# Editing a nanobody against an S1 motif domain-containing protein

The target is an S1 motif domain-containing protein from Planctomycetota.

Target sequence: MIGPGGKTIRGIQEDEGVTIDVEEDGLVTIAGADEASVKRALARVEALTASVQVGRIYQGTVTSVKDFGAFVEILPGKDGLCHISELADQYVSSVSDVCRVGDTMMVKVIAVDEHDRVKLSRRAAMREAATAGKDDGAP

Starting nanobody, numbered sequentially rather than by an antibody scheme: EVQLQASGGGLVQAGGSLRLSCAASRSISGFLEMGWYRQAPGKQRELVASIVLGTDAYYPDSVKGRFAISRDNAENTVYLQMNSLKPEDTAVYYCNTAASRGRTFWGQGTQVTVSS

Structure prediction before any mutation:
């Protein structure tokens, strides 16, 4: 799990008032006194273990703007880089002309590296939406 | 936590070529972005080449067609091939890399001087 000695799991247990067990095969079980607390803990655990899928489109939030691109959070605690070459179909001279921190955008995951670092493309997401619109099959 | 060493600068005649190198202290295959910037005296640092995991290199119009970024994963090195050099390309050239959550890392610069 994330963090040394499972401290992230411990934090969820404390915050939500639940017990979380992780078995050898990776099965996670959550038990608590009420269903609402268990559901909240489950959502937090799923966010920690969710994997980013190459080829999928996410609605993300811009968390940082750099000269070379925008960092976009696509799942809680997980971001990727949308490189300046991938921000639009046309030439972009400045990332800040396209987006600012806090903006939402649709981005497609085009690669994930061996360290779970995520490469995103707004251009690819825009192209897919344009094709779907022609066929009346919006994403 | 990543150390970058830029090298390969020098004096070159206009129209000439030069190849800059940026050696990284660890595997470059794990970086989200690697790039080259330059800063001429009295000017702001500007991006001149950027490459992201995979392929799509970016160049501003001022150098497009003359500069090429490439990488050698076996040597943990990123290159900037500079062709058809002009006096206005004279600057200190820097390499950088980016990690998740907007973290960036910079190397020391290398001087490129293009004489007319």
């Amino acid at each position: 799990m994330i963090g040394p000695g499972g401290k992230t799991i411990r934090g969820i247990q404390e915050d939500e008032g639940v017990t979380i067990d992780v078995e050898e095969d990776g099965l996670v079980t959550i038990a608590g006194a009420d269903e609402a607390s268990v559901k909240r803990a489950l959502a937090r655990v799923e966010a920690l273990t969710a994997s980013v899928q190459v080829g999928r489109i996410y609605q993300g939030t811009v968390t940082s703007v750099k000269d070379f691109g925008a960092f976009v959070e696509i799942l809680p605690g997980k971001d990727g880089l949308c490189h300046i070459s991938e921000l639009a179909d046309q030439y972009v001279s400045s990332v800040s002309d396209v987006c600012r921190v806090g903006d939402t955008m649709m981005v497609k995951v085009i690669a994930v590296d061996e360290h779970d670092r995520v490469k995103l493309s707004r251009r690819a997401a825009m192209r897919e939406a344009a094709t779907a619109g022609k066929d009346d099959g919006a994403p | 936590e990543v150390q970058l060493q830029a090298s390969g600068g020098g004096l070159v005649q206009a129209g000439g070529s030069l190849r800059l190198s940026c050696a990284a202290s660890r595997s470059i295959s794990g970086f989200l972005e690697m790039g080259w910037y330059r800063q001429a005296p009295g000017k702001q640092r500007e991006l001149v080449a950027s490459i992201v995991l995979g392929t799509d290199a970016y160049y501003p119009d001022s150098v497009k067609g003359r500069f090429a970024i490439s990488r050698d994963n076996a040597e943990n090195t990123v290159y900037l091939q500079m062709n058809s050099l002009k006096p206005e390309d004279t600057a200190v050239y820097y390499c950088n890399t980016a990690a998740s959550r907007g973290r960036t890392f910079w190397g020391q610069g290398t001087q490129v001087t293009v004489s007319s």

Every structure and outcome here is a computational prediction, and no binding has been measured.

## Design 1: D56T

D56T, in CDR2, leaves predicted affinity about the same. Asp56 only grazes the target's His83, Ser85, Glu86 and Arg123, and Thr56 only grazes His83 and Ser85. Neither side chain is firmly engaged in this pose, which may be why removing the charge matters little. The starting nanobody remains the running best.

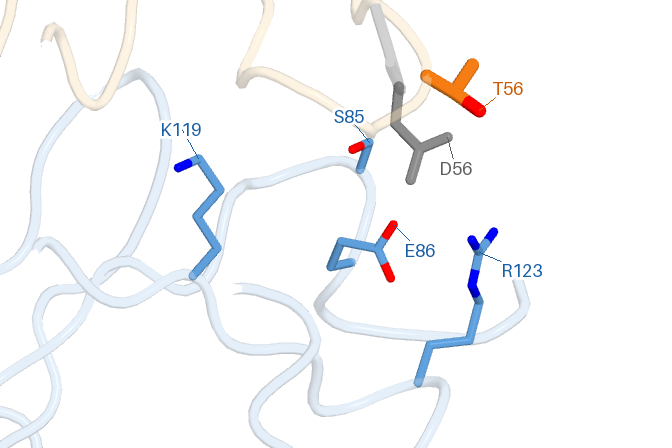
D56T, with the old side chain in gray, the new one in orange, and target residues Ser85, Glu86, Lys119 and Arg123 in blue. Each close-up shows one of several predicted models, with close polar atoms joined by dashes; a bond that most other predictions lack is treated as absent in the text.

## Design 2: T104E

T104E, in CDR3, is favored by the calculation. Thr104 rests against the target's Phe68. Glu104 keeps that contact and also reaches target Lys66, packing against it and forming a salt bridge. Pairing a long acidic side chain with this lysine probably explains the gain. T104E is carried forward.

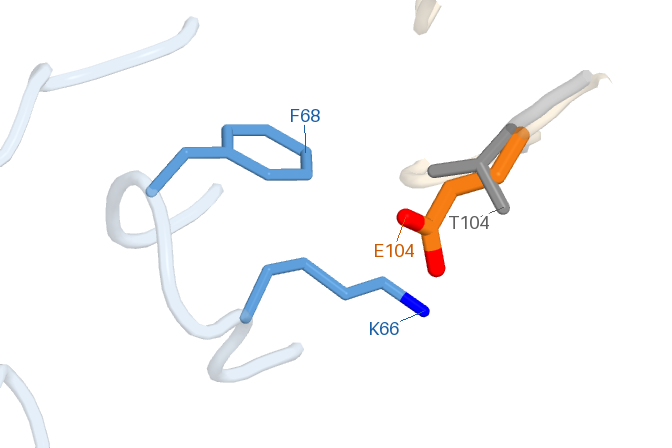
T104E beside target residues Lys66 and Phe68.

## Design 3: G30E and Y58W

With G30E in CDR1 and Y58W in CDR2, predicted affinity rises. Glu30 retains the glycine's backbone hydrogen bond to target Arg117 and adds packing against His115.

Tyr58 lies against the target's Ile84 and Tyr91, hydrogen bonding to Tyr91 and the backbone of Ser93. Trp58 covers Ile84, Tyr91 and Ser93 and bonds to the backbone of target Val92 instead. The broader ring plausibly suits this patch, but either edit could supply the gain. Both join the running best.

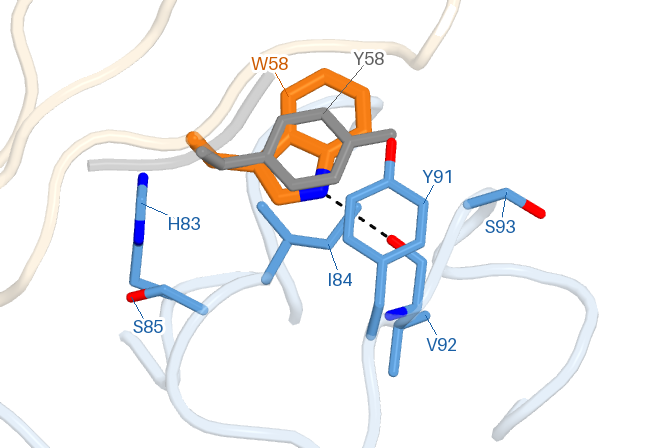
Y58W among target residues Ile84, Tyr91, Val92 and Ser93.

## Design 4: T55Y, N96W and G102S

T55Y in CDR2, combined with N96W and G102S in CDR3, comes out far behind in the prediction. Tyr55 adds target Ile110 to the threonine's contact with Glu86, and Trp96 packs against target Phe68, which Asn96 hardly reaches. Ser102, however, loses the glycine's backbone hydrogen bond to target Lys66.

The binder's Leu53 and Asp56 also lose their backbone bonds to target Lys119 and Ser85. Added bulk may displace the loops, although no single edit can be blamed. None is kept.

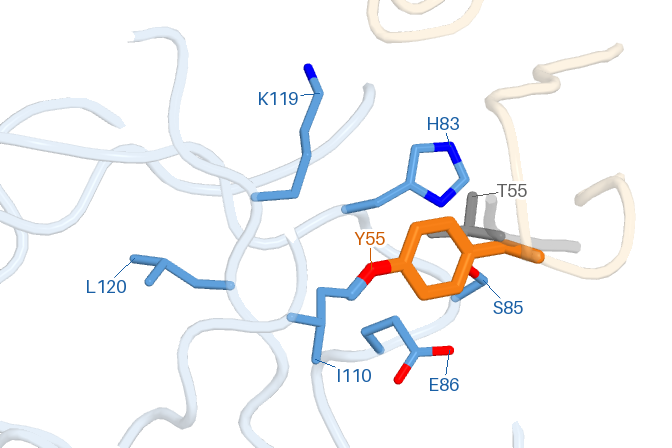
T55Y near target residues His83, Glu86 and Ile110.

## Design 5: L32I and E33G

The CDR1 pair L32I and E33G is strongly disfavored by the calculation. Leu32 contacts the target's Leu81, Arg117 and Lys119, whereas Ile32 misses Lys119. Glu33 lies against target Phe68 and Leu81, but Gly33 makes no lasting contact. Removing the side chain may uncover these hydrophobic residues and loosen the loop, though this design cannot separate the edits. Both are dropped.

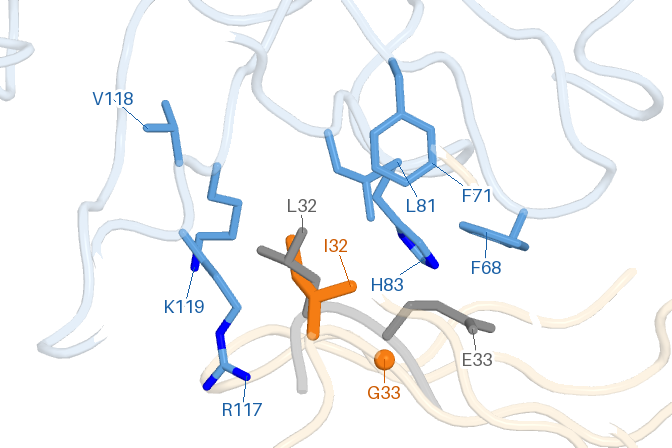
L32I and E33G with target residues Phe68, Leu81, Arg117 and Lys119.

## Design 6: L32I and S100D

Pairing L32I with S100D in CDR3 gives a design about level by the score. Here Ile32 preserves the leucine's contacts. Ser100 merely brushes target Phe71, Asp79 and Arg117, and Asp100 finds no steady partner, while binder Arg101 loses its backbone bond to Asp79. The tolerance of Ile32 points to E33G as the likelier cause of the previous loss. The running best is unchanged.

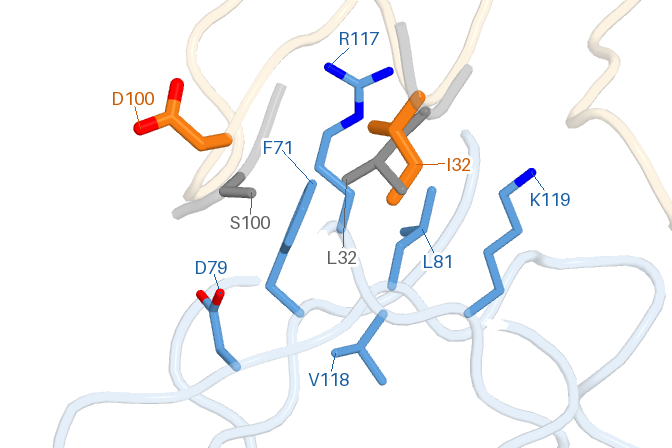
L32I and S100D with target residues Phe71, Asp79, Leu81 and Arg117.

## Design 7: S50G and L53F

With S50G and L53F, both in CDR2, predicted affinity falls sharply. Ser50 hydrogen bonds to the target's His83, which Gly50, lacking a hydroxyl, scarcely touches. Phe53 preserves the leucine's backbone bond to target Lys119, while binder Tyr59 loses its bond to target Tyr91. The missing hydroxyl is a plausible cause, but the larger ring at 53 may contribute. Neither edit is retained.

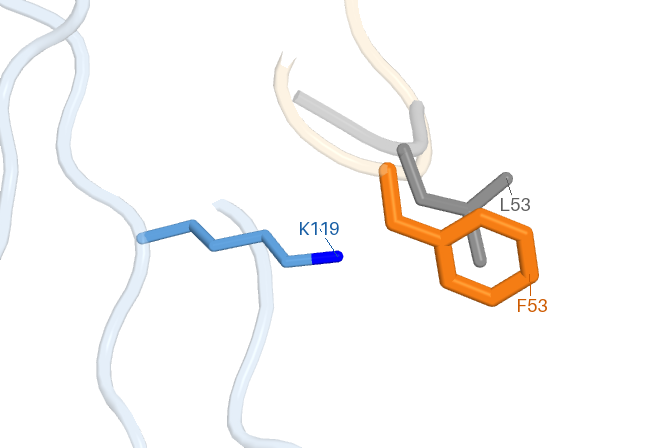
L53F beside target residue Lys119.

## Design 8: S50R

S50R is far inferior by the score. The prediction yields no reliable arrangement of the complex, so there are no new contacts to interpret. A long, charged arginine may simply not fit where serine meets target His83. Ser50 stays.

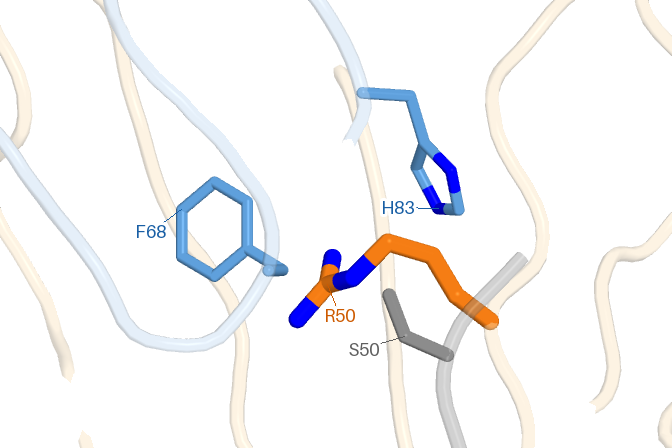
S50R with target residues Phe68 and His83.

## Design 9: S100N

S100N makes little difference to predicted affinity. Asn100 packs against target Arg117, which serine only skims, and binder Leu32 gains contact with target Phe71. The extra contacts bring no clear benefit, suggesting that position 100 is peripheral. The edit is not carried forward.

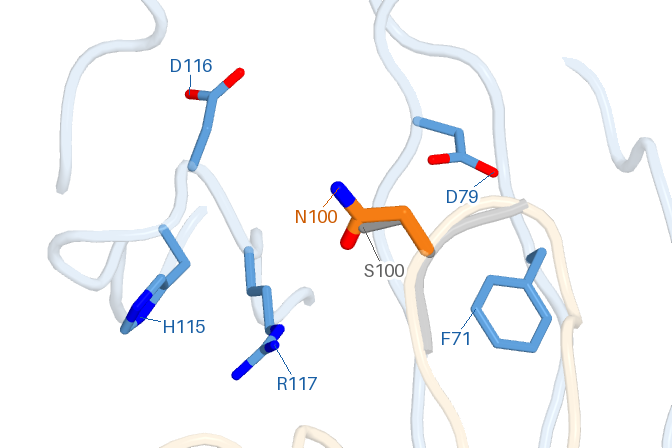
S100N near target residues Phe71, Asp79 and Arg117.

## Design 10: S50N

The calculation strongly disfavors S50N. Asn50 still hydrogen bonds to target His83 and adds contact with Phe68. Further along CDR2, however, Thr55 leaves target Glu86, and Asp56 loses both the backbone bond to target Ser85 and the salt bridge with Arg123 that it makes in the running best. Even a modestly larger side chain seems to keep the local bond at the expense of the loop's fit. The edit is discarded.

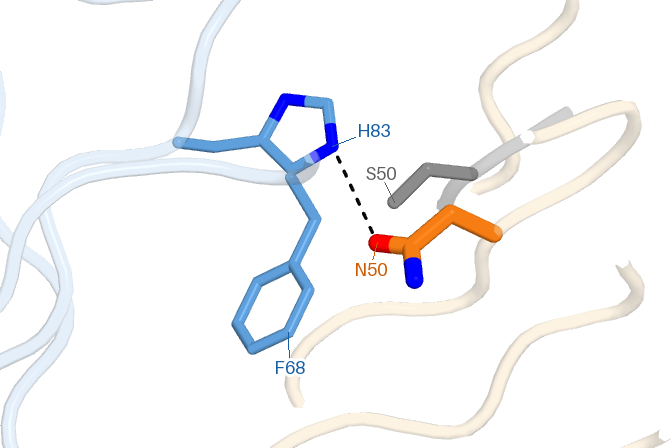
S50N beside target residues Phe68 and His83.

## Design 11: I51V, L53I and G102Y

I51V and L53I in CDR2, combined with G102Y in CDR3, come out ahead in the prediction. Val51, like isoleucine, hardly meets target His83, and Ile53 keeps the backbone bond to target Lys119. Tyr102 gives up the glycine's bond to target Lys66 and has no stable contact of its own.

The gains appear elsewhere. Binder Arg101 trades its backbone bond to target Asp79 for a hydrogen bond to Thr63 and packing against Ser64. Binder Leu32 picks up target Phe71, although Glu104 leaves target Phe68. A resettled CDR3 may explain the result, but no edit is isolated. All three enter the running best.

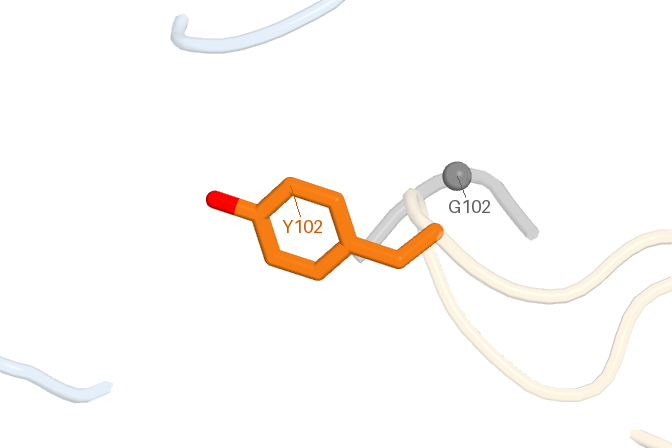
G102Y, with the old binder laid onto the new pose and no target residue close enough to draw.

## Design 12: S50P

Predicted affinity falls steeply with S50P. Proline packs against target Phe68 and His83, and a backbone bond to His83 replaces the serine's side-chain bond. Binder Leu32, Leu47 and Tyr59 lose their respective contacts with target Leu81, Phe68 and Tyr91, and binder Asp56 approaches the similarly charged target Glu86. The rigid ring probably distorts the binding surface, and a new salt bridge from binder Arg45 to target Asp67 does not compensate. Ser50 is retained.

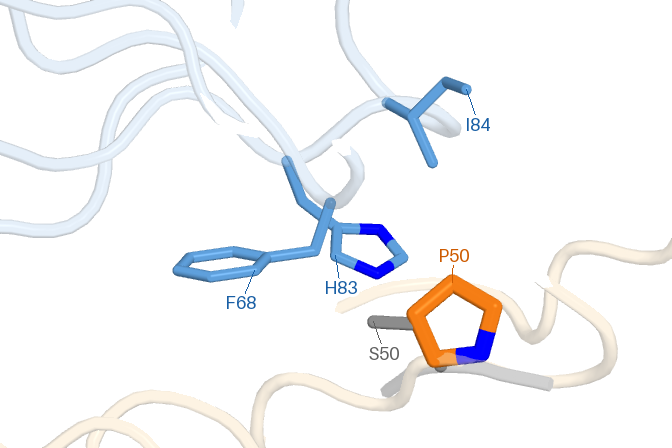
S50P with target residues Phe68, His83 and Ile84.

## Design 13: S29L and S50L

Together, S29L in CDR1 and S50L are far inferior by the score. Leu29 turns a marginal contact with target Arg117 into a backbone hydrogen bond. Leu50 presses against target Phe68 and His83 but loses the serine's hydrogen bond, and binder Leu32, Leu47 and Thr55 each shed a contact. The result fits a need for a small polar residue at 50, although S29L may share responsibility. Both edits are dropped.

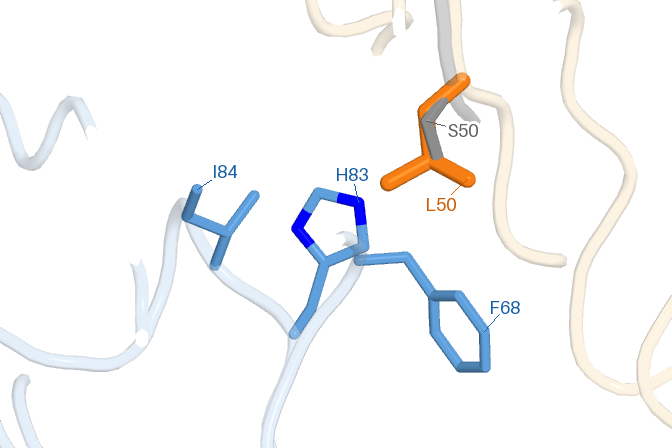
S50L near target residues Phe68, His83 and Ile84, with the old binder laid onto the new pose.

## Design 14: L32I and A99R

L32I with A99R in CDR3 roughly ties the running best in the prediction. Ile32 holds target Leu81 and Arg117 but loses Phe71 and Lys119. Ala99 scarcely reaches Arg117, whereas Arg99 puts a like charge near it. Both changes look unhelpful, so the contacts do not explain the tie. Neither is adopted.

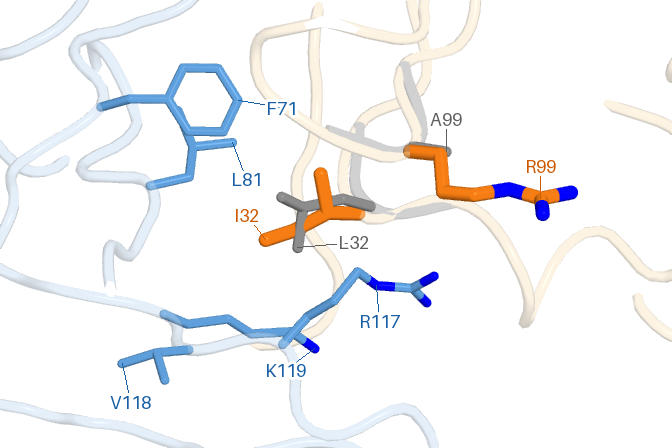
L32I and A99R with target residues Phe71, Leu81, Arg117 and Lys119.

## Design 15: E33L, T55G and W58Y

The combination of E33L, T55G and W58Y is disfavored by the calculation. Leu33 contacts target Phe68 as glutamate does, but Gly55 loses the threonine's contact with target Glu86. Tyr58 keeps the tryptophan's contacts except for target Ser93. Framework Leu47 also comes away from target Asp67 and Phe68. Thinner packing at several places probably accounts for the decline, and the running best stands.

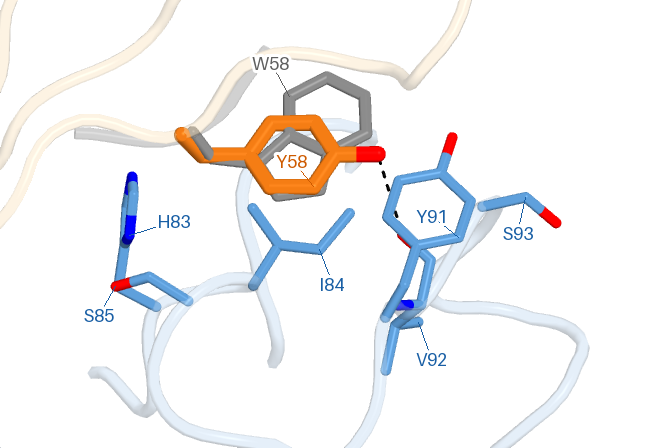
W58Y among target residues Ile84, Tyr91, Val92 and Ser93.

## Design 16: F31L, T55L and A98R

F31L, T55L and A98R, one in each CDR, come out far behind in the prediction. Position 31 remains at the fringe of target Arg117, Leu55 touches target His83 as well as Glu86, and Arg98 meets target Phe68 as alanine does.

The pose shifts, however. Binder Leu32 loses target Lys119, and Arg101 loses its hold on target Ser64 and Lys66. The larger residues at 55 and 98 may push the binder out of place, but their effects are not separated. None of the edits is kept.

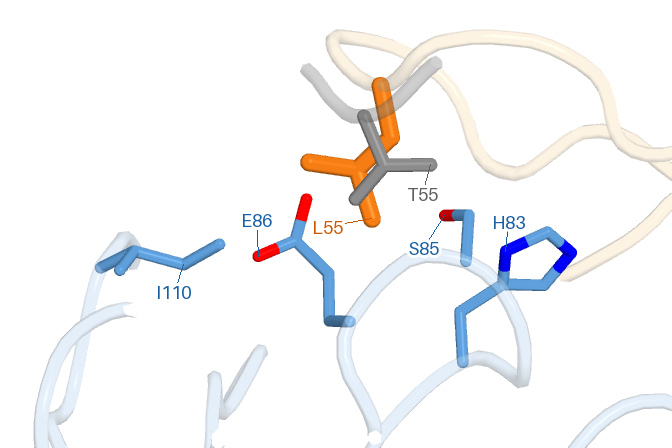
T55L near target residues His83, Ser85, Glu86 and Ile110.

## The resulting nanobody

Design 11 is the overall best and is far superior to the start by the score, with a confidently predicted interface. It carries G30E, I51V, L53I, Y58W, G102Y and T104E.

Final sequence: EVQLQASGGGLVQAGGSLRLSCAASRSISEFLEMGWYRQAPGKQRELVASVVIGTDAWYPDSVKGRFAISRDNAENTVYLQMNSLKPEDTAVYYCNTAASRYREFWGQGTQVTVSS

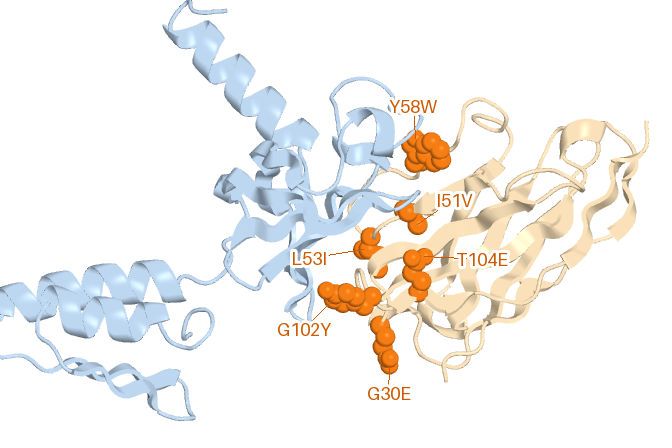
The whole final complex, with the target in pale blue, the binder in pale orange and the side chains that differ from the start as orange spheres.

## What this target wants from a binder

The predictions favor serine at binder position 50, apparently because it is small and can hydrogen bond to target His83. They also favor glutamate at 104, opposite target Lys66, the only gain traced to a single edit.

Evidence from combined edits supports a broad aromatic at 58 against target Ile84, Tyr91 and Ser93, an aliphatic residue at 32 against target Leu81 and Arg117, and a side chain at 33 that reaches target Phe68. In the final model, binder Leu47 and Ala98 also cover Phe68, while Asp56 and Arg101 form salt bridges with target Arg123 and Asp79. Backbone hydrogen bonds from binder positions including 30, 53, 56, 59 and 101 help seat the loops.

The calculation disfavors every design that replaces Ser50, along with combinations that put glycine at 33 or 55, or add bulk at 55 together with 96 or 98. It is largely indifferent to the polar residues tried at 100. New local packing is best avoided when it costs the hydrogen bonds and fit of the surrounding loops.